Designing an antibody against the toxin MqsR

MqsR is an mRNA interferase from Escherichia coli, a toxin that halts growth by cutting messenger RNA.

Target sequence: MEKRTPHTRLSQVKKLVNAGQVRTTRSALLNADELGLDFDGMCNVIIGLSESDFYKSMTTYSDHTIWQDVYRPRLVTGQVYLKITVIHDVLIVSFKEK

The binder was an antibody Fv, made of the variable domains of a heavy chain (HC) and a light chain (LC).

Starting design: VH: EVQLVESGGGLVQPGGSLRLSCAASGFLFSISYMNWVRQAPGKGLEWVGQIENKANSYTTHYAESVKGRFTISRDDSKNSLYLQMNSLKTEDTAVYYCARSIKFSGEEIYWGQGTTVTVSS VL: DIVMTQTPLSLSVTPGQPASISCKSSQSLVDILGFTRLNWVLQKPGQSPQRLIYEVSNRYSGVPDRFSGSGSGTDFTLKISRVEAEDVGVYYCMQSLRLFTFGQGTKLEIK

The site on MqsR ran from a helix bearing Asn18 and Ala19, through a loop at Gly20 and a strand carrying Val22 and Arg23, to the helical Arg26 and Leu29. Another helical stretch supplied Phe39, Asp40, Cys43 and Asn44, and the site also took in the loop from Ile87 to Asp89 and the strand residue Leu91.

Antibody residues are marked HC or LC, and unmarked residue numbers belong to MqsR. Numbering is sequential along each chain and follows no antibody scheme. All structures and binding changes described here were computational predictions, not experimental observations. Each trial edited the working design, meaning the best variant so far, and was compared with it.

1. LC Leu33Asp was predicted to diminish binding. The leucine, in the first complementarity-determining region of the light chain (CDR-L1), had rested against His88 and Asp89 of MqsR. With aspartate there, the antibody could not be placed reliably, so its new contacts were unknown. Replacing a nonpolar contact with a negative charge near Asp89 was a plausible cause. The leucine stayed.

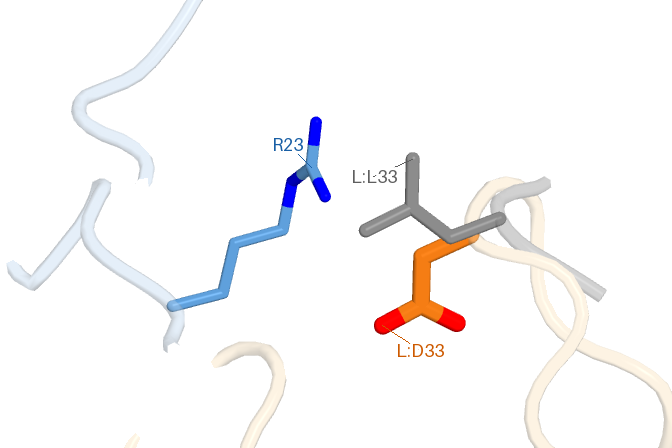
LC Leu33Asp near MqsR Arg23, with the old binder laid onto the new pose, the old side chain in gray, the new in orange and the target in blue. In every panel, a dashed line is a polar contact in that particular model; a bond that most other predictions lack is treated as absent in the text.

2. HC Ile102Leu, in CDR-H3, ranked about the same as the starting design. Isoleucine had touched Gly20 and Phe39, whereas leucine kept only Phe39. Elsewhere, HC Asn53 gained a hydrogen bond to the Ala19 backbone, HC Phe104 left Gln21, and LC Leu33 exchanged Asp89 for Ile87. The two side chains are equally large and differ in branching, and the gains and losses may simply have balanced. The edit was not kept.

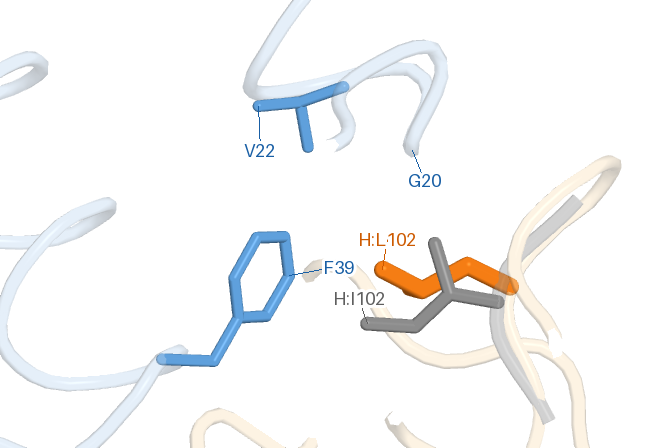
HC Ile102Leu beside MqsR Gly20, Val22 and Phe39.

3. With HC Ser105Ala, the modelled interaction got weaker. This CDR-H3 serine had only grazed Val22 and Arg23, yet removing its hydroxyl left the antibody's placement uncertain. Such slight contacts did not explain the result, although the hydroxyl may have helped to hold the loop in shape. Serine was retained.

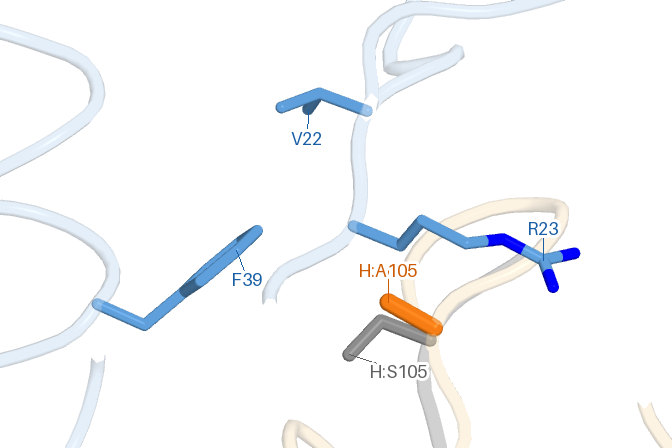
HC Ser105Ala with Val22, Arg23 and Phe39 of MqsR.

4. The paired edit HC Glu107Pro/LC Arg37Gln was predicted to boost binding. In CDR-H3, proline lay against Leu29 as glutamate had, but without bringing a charge to that nonpolar side chain. In CDR-L1, the arginine had sat close to the target's Arg23, and the neutral glutamine made no lasting contact. Among other shifts, HC Phe104 met Arg23 and LC Phe35 reached Leu91. Relief of charge repulsion and a better match to Leu29 were both reasonable explanations, but the trial could not separate them. Both edits entered the working design.

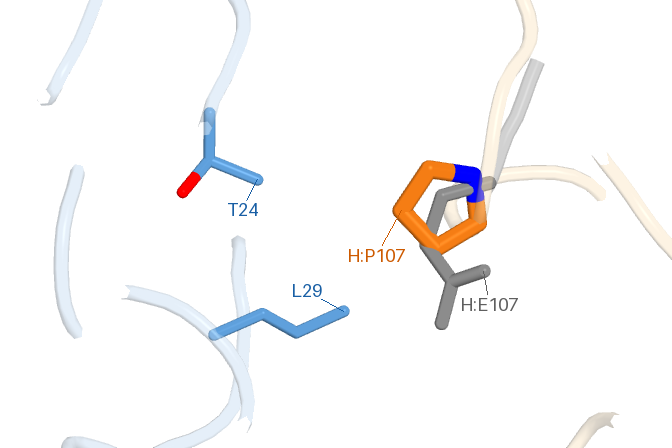
HC Glu107Pro next to MqsR Thr24 and Leu29.

5. The predicted effect of LC Asp31Tyr was positive. In the working design, this CDR-L1 aspartate had formed a salt bridge with Arg23, and tyrosine lay against the same arginine instead. The heavy chain also gained contacts: HC Tyr33 hydrogen-bonded to the Ala19 backbone, HC Ile102 touched Val22, and the backbones of HC Lys103 and Gly20 formed a hydrogen bond. Exposed salt bridges often contribute little because water competes for both charges, so a broad ring against the arginine may have been worth more. The tyrosine was carried forward.

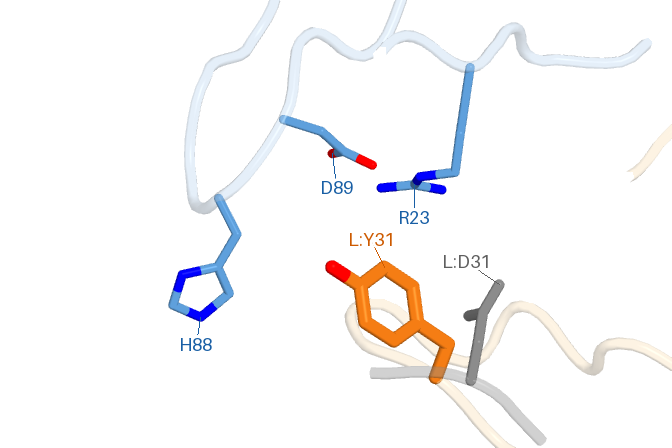
LC Asp31Tyr among MqsR Arg23, His88 and Asp89.

6. HC Ile31His ranked far worse. The isoleucine, in CDR-H1, had nestled against Asn18 and Cys43, bridging two helices of the target. The histidine variant gave no trustworthy arrangement of the complex. A flat, polar ring probably fitted badly where an aliphatic side chain had been, and the edit was dropped.

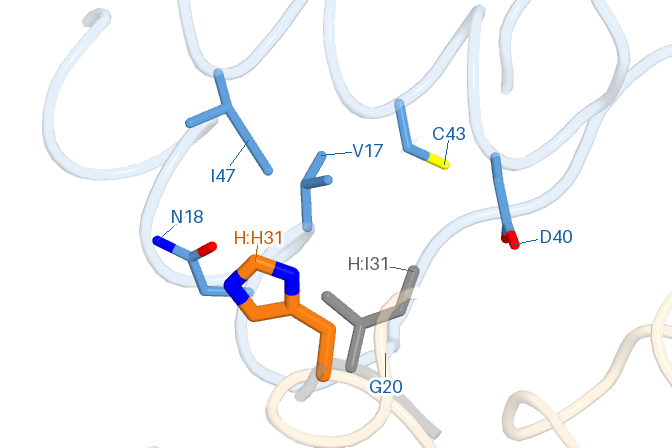
HC Ile31His with nearby MqsR residues, including Val17, Asn18, Asp40 and Cys43.

7. HC Asn53Val, in CDR-H2, was predicted to impair binding severely. Asparagine had both touched Ala19 and hydrogen-bonded to the backbone of Asn18. Valine preserved the first contact, but its side chain had no polar group for the second, and nearby HC Asn56 lost its own bond to the Ala19 backbone. New hydrogen bonds to Arg23 and Arg26 elsewhere evidently did not compensate. The backbone at this helix end seemed to need polar partners, and the working design kept its asparagine.

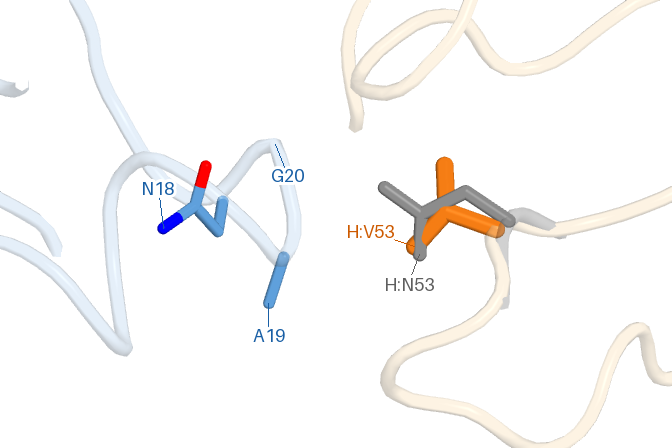
HC Asn53Val alongside MqsR Asn18, Ala19 and Gly20.

8. The modelled interaction got much weaker with HC Ile102Tyr. Tyrosine retained the isoleucine's contacts with Val22 and Phe39 and even added a hydrogen bond to Asp40. However, the backbone of HC Leu28 lost its bond to that same aspartate, and HC Ile31 parted from Cys43. The larger ring may have pushed CDR-H1 off the helix, making one new bond at the expense of more useful contacts. The edit was discarded.

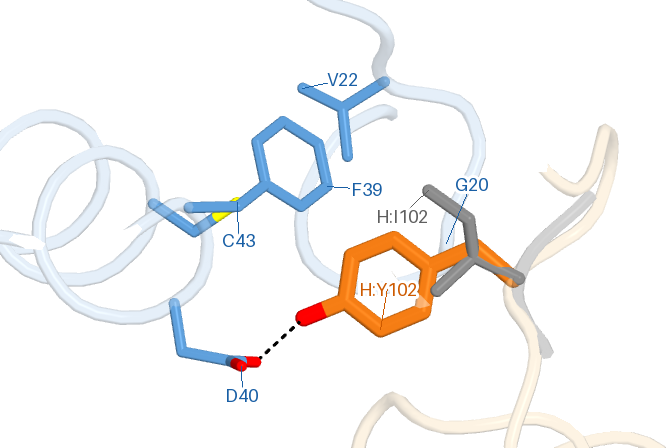
HC Ile102Tyr amid MqsR Gly20, Val22, Phe39, Asp40 and Cys43.

9. LC Phe35Ile had a negative predicted effect. The CDR-L1 phenylalanine had spanned Arg23 and Leu91, but isoleucine reached only Arg23, and LC Tyr31 also lost touch with that arginine. Being hydrophobic was apparently not enough here: the ring probably supplied reach and helped to position the tyrosine. Phenylalanine remained.

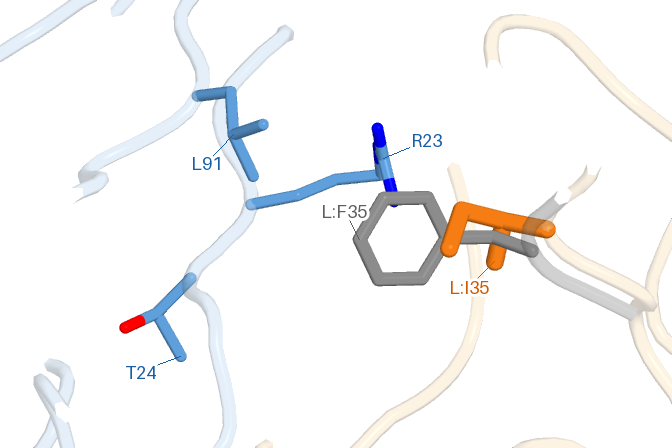
LC Phe35Ile by MqsR Arg23, Thr24 and Leu91.

10. HC Ile102Leu, tried again on the updated working design, ranked slightly better. Leucine held on to Phe39 and traded Val22 for Gly20, with no contact changes elsewhere. The same edit had been neutral in trial 2, so the intervening edits may have altered which branching fitted best, though the margin was small. This time leucine was adopted.

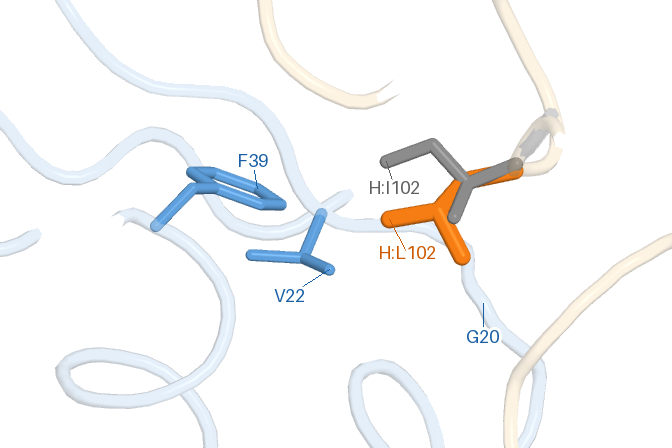
HC Ile102Leu shown with Gly20, Val22 and Phe39 of MqsR.

11. HC Ile31Leu was predicted to diminish binding. Leucine touched Asn18 and Cys43 just as isoleucine had, so its direct contacts did not account for the difference. Elsewhere, HC Asn53 lost both its packing and its hydrogen bond with Ala19, and LC Asn58 left Arg26, although LC Tyr31 reached Asp89. Together with the histidine trial, this suggested that isoleucine's particular shape helped to seat the neighboring loop. Isoleucine was kept.

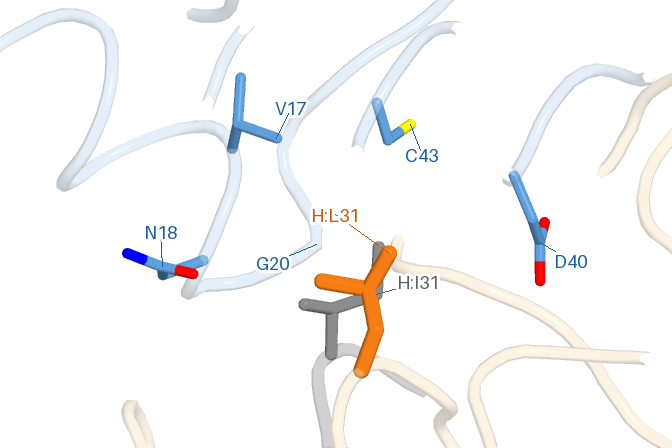
HC Ile31Leu near MqsR Val17, Asn18, Gly20, Asp40 and Cys43.

12. HC Gly26Lys left predicted binding essentially unchanged. Both residues at this CDR-H1 position merely brushed Asp38, and lysine formed no salt bridge despite its opposite charge. The contact between LC Asn58 and Arg26 was lost at no clear cost. The lysine probably stayed mostly in solvent at the rim of the interface, and it was not carried forward.

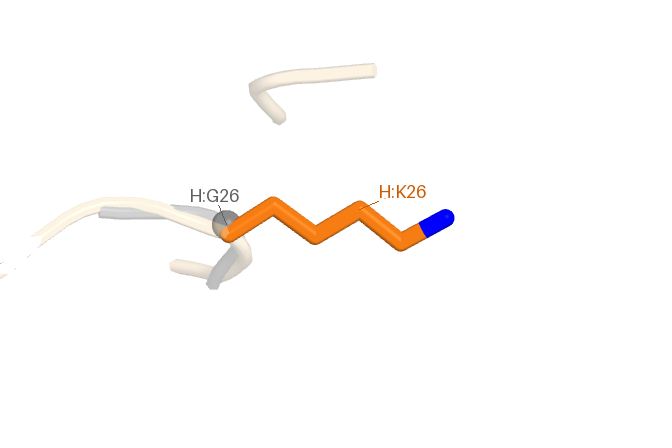
HC Gly26Lys, with no MqsR residue close enough to be drawn.

13. With HC Pro107Tyr, the modelled interaction got stronger. Tyrosine leaned on Leu29 as proline had, and LC Tyr31 gained a contact with Asp89. The aromatic ring may have covered the leucine more fully, or replacing the rigid proline may have let CDR-H3 settle differently. The tyrosine joined the working design.

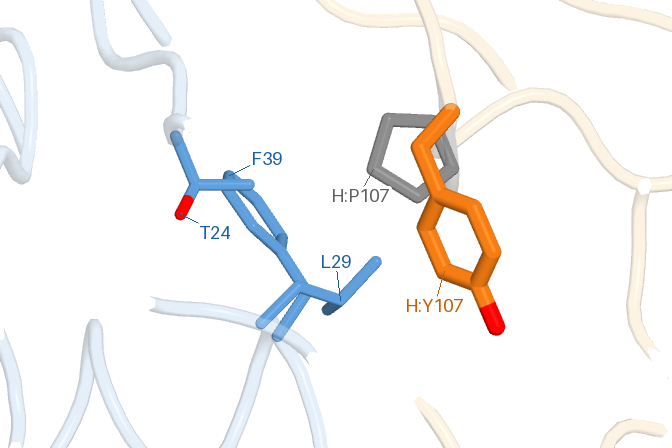
HC Pro107Tyr beside MqsR Thr24, Leu29 and Phe39.

14. LC Tyr60Asp/Leu97Tyr ranked far worse. Neither position, in CDR-L2 and CDR-L3 respectively, made a persistent target contact before or after editing. Even so, HC Leu102 lost Gly20 and LC Tyr31 lost Asp89, while HC Leu28 gained Cys43 and HC Phe104 engaged Arg23. These mixed changes did not explain so large a drop. An indirect effect on loop shape or chain pairing was possible, but neither edit could be singled out, and both were dropped.

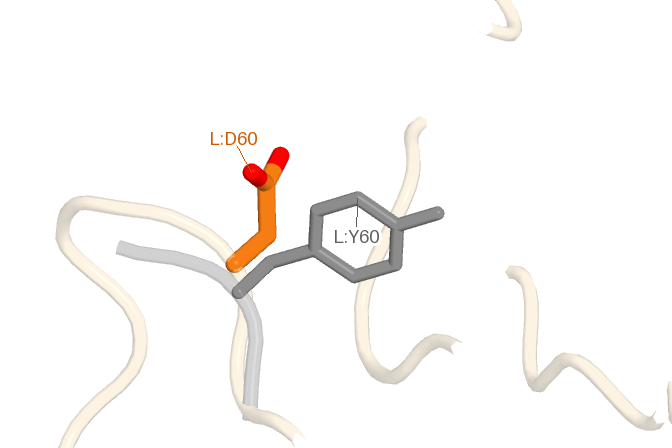
LC Tyr60Asp, with no target residue near enough to appear.

15. HC Tyr107Val was predicted to impair binding. Where tyrosine had pressed against Leu29, valine only skimmed that residue and Thr24. Its short, branched side chain probably could not present enough surface toward the leucine, so the tyrosine stayed.

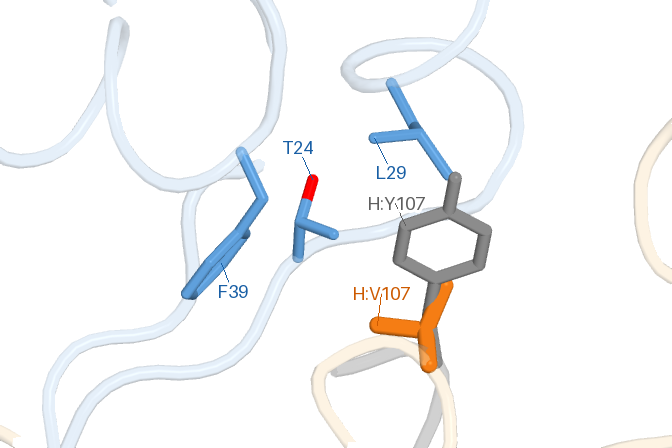
HC Tyr107Val with Thr24, Leu29 and Phe39 of MqsR.

The best design overall came from trial 13 and differed from the start by HC Ile102Leu/Glu107Tyr and LC Asp31Tyr/Arg37Gln. It ranked far better than the starting design, and its interface was predicted with confidence.

Final design: VH: EVQLVESGGGLVQPGGSLRLSCAASGFLFSISYMNWVRQAPGKGLEWVGQIENKANSYTTHYAESVKGRFTISRDDSKNSLYLQMNSLKTEDTAVYYCARSLKFSGYEIYWGQGTTVTVSS VL: DIVMTQTPLSLSVTPGQPASISCKSSQSLVYILGFTQLNWVLQKPGQSPQRLIYEVSNRYSGVPDRFSGSGSGTDFTLKISRVEAEDVGVYYCMQSLRLFTFGQGTKLEIK

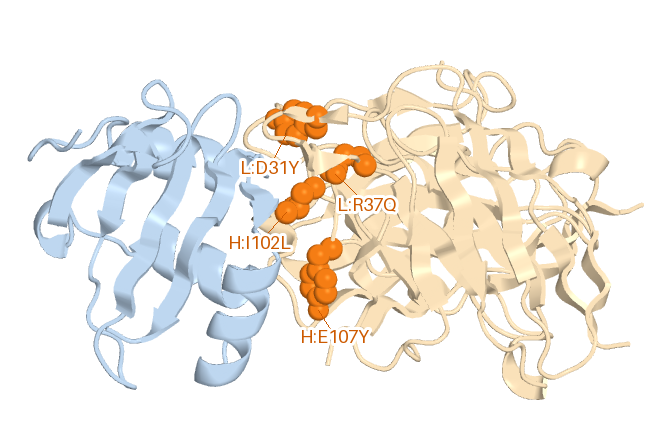
The whole final complex, with MqsR in pale blue, the antibody in pale orange and the side chains that differ from the start as orange spheres.

Against the MqsR helices, the predictions favored closely fitted nonpolar contacts supported by hydrogen bonds. That meant isoleucine at HC 31 against Asn18 and Cys43, leucine or isoleucine at HC 102 against Phe39, and tyrosine at HC 107 over Leu29. The backbone of Asn18 and Ala19 appeared to call for polar partners, supplied by HC Asn53 along with HC Tyr33 and HC Asn56. In the final model, Asp40 was held by a salt bridge from HC Arg100 and a backbone hydrogen bond from HC Leu28, though neither position was varied.

Around Arg23, the predictions favored aromatic rings, with LC Tyr31 also hydrogen-bonding to Asp89 and LC Phe35 extending to Leu91. They preferred leucine to an acid at LC 33. A neutral residue at LC 37 avoided placing a positive charge beside Arg23, although that edit was tested only in a pair. The changes to avoid were extra bulk at HC 102, a different shape at HC 31, smaller side chains in place of the rings at LC 35 and HC 107, and loss of the polar groups of HC Asn53 or HC Ser105. Even positions off the interface deserved caution, since changing LC Tyr60 and LC Leu97 together was predicted to weaken binding greatly.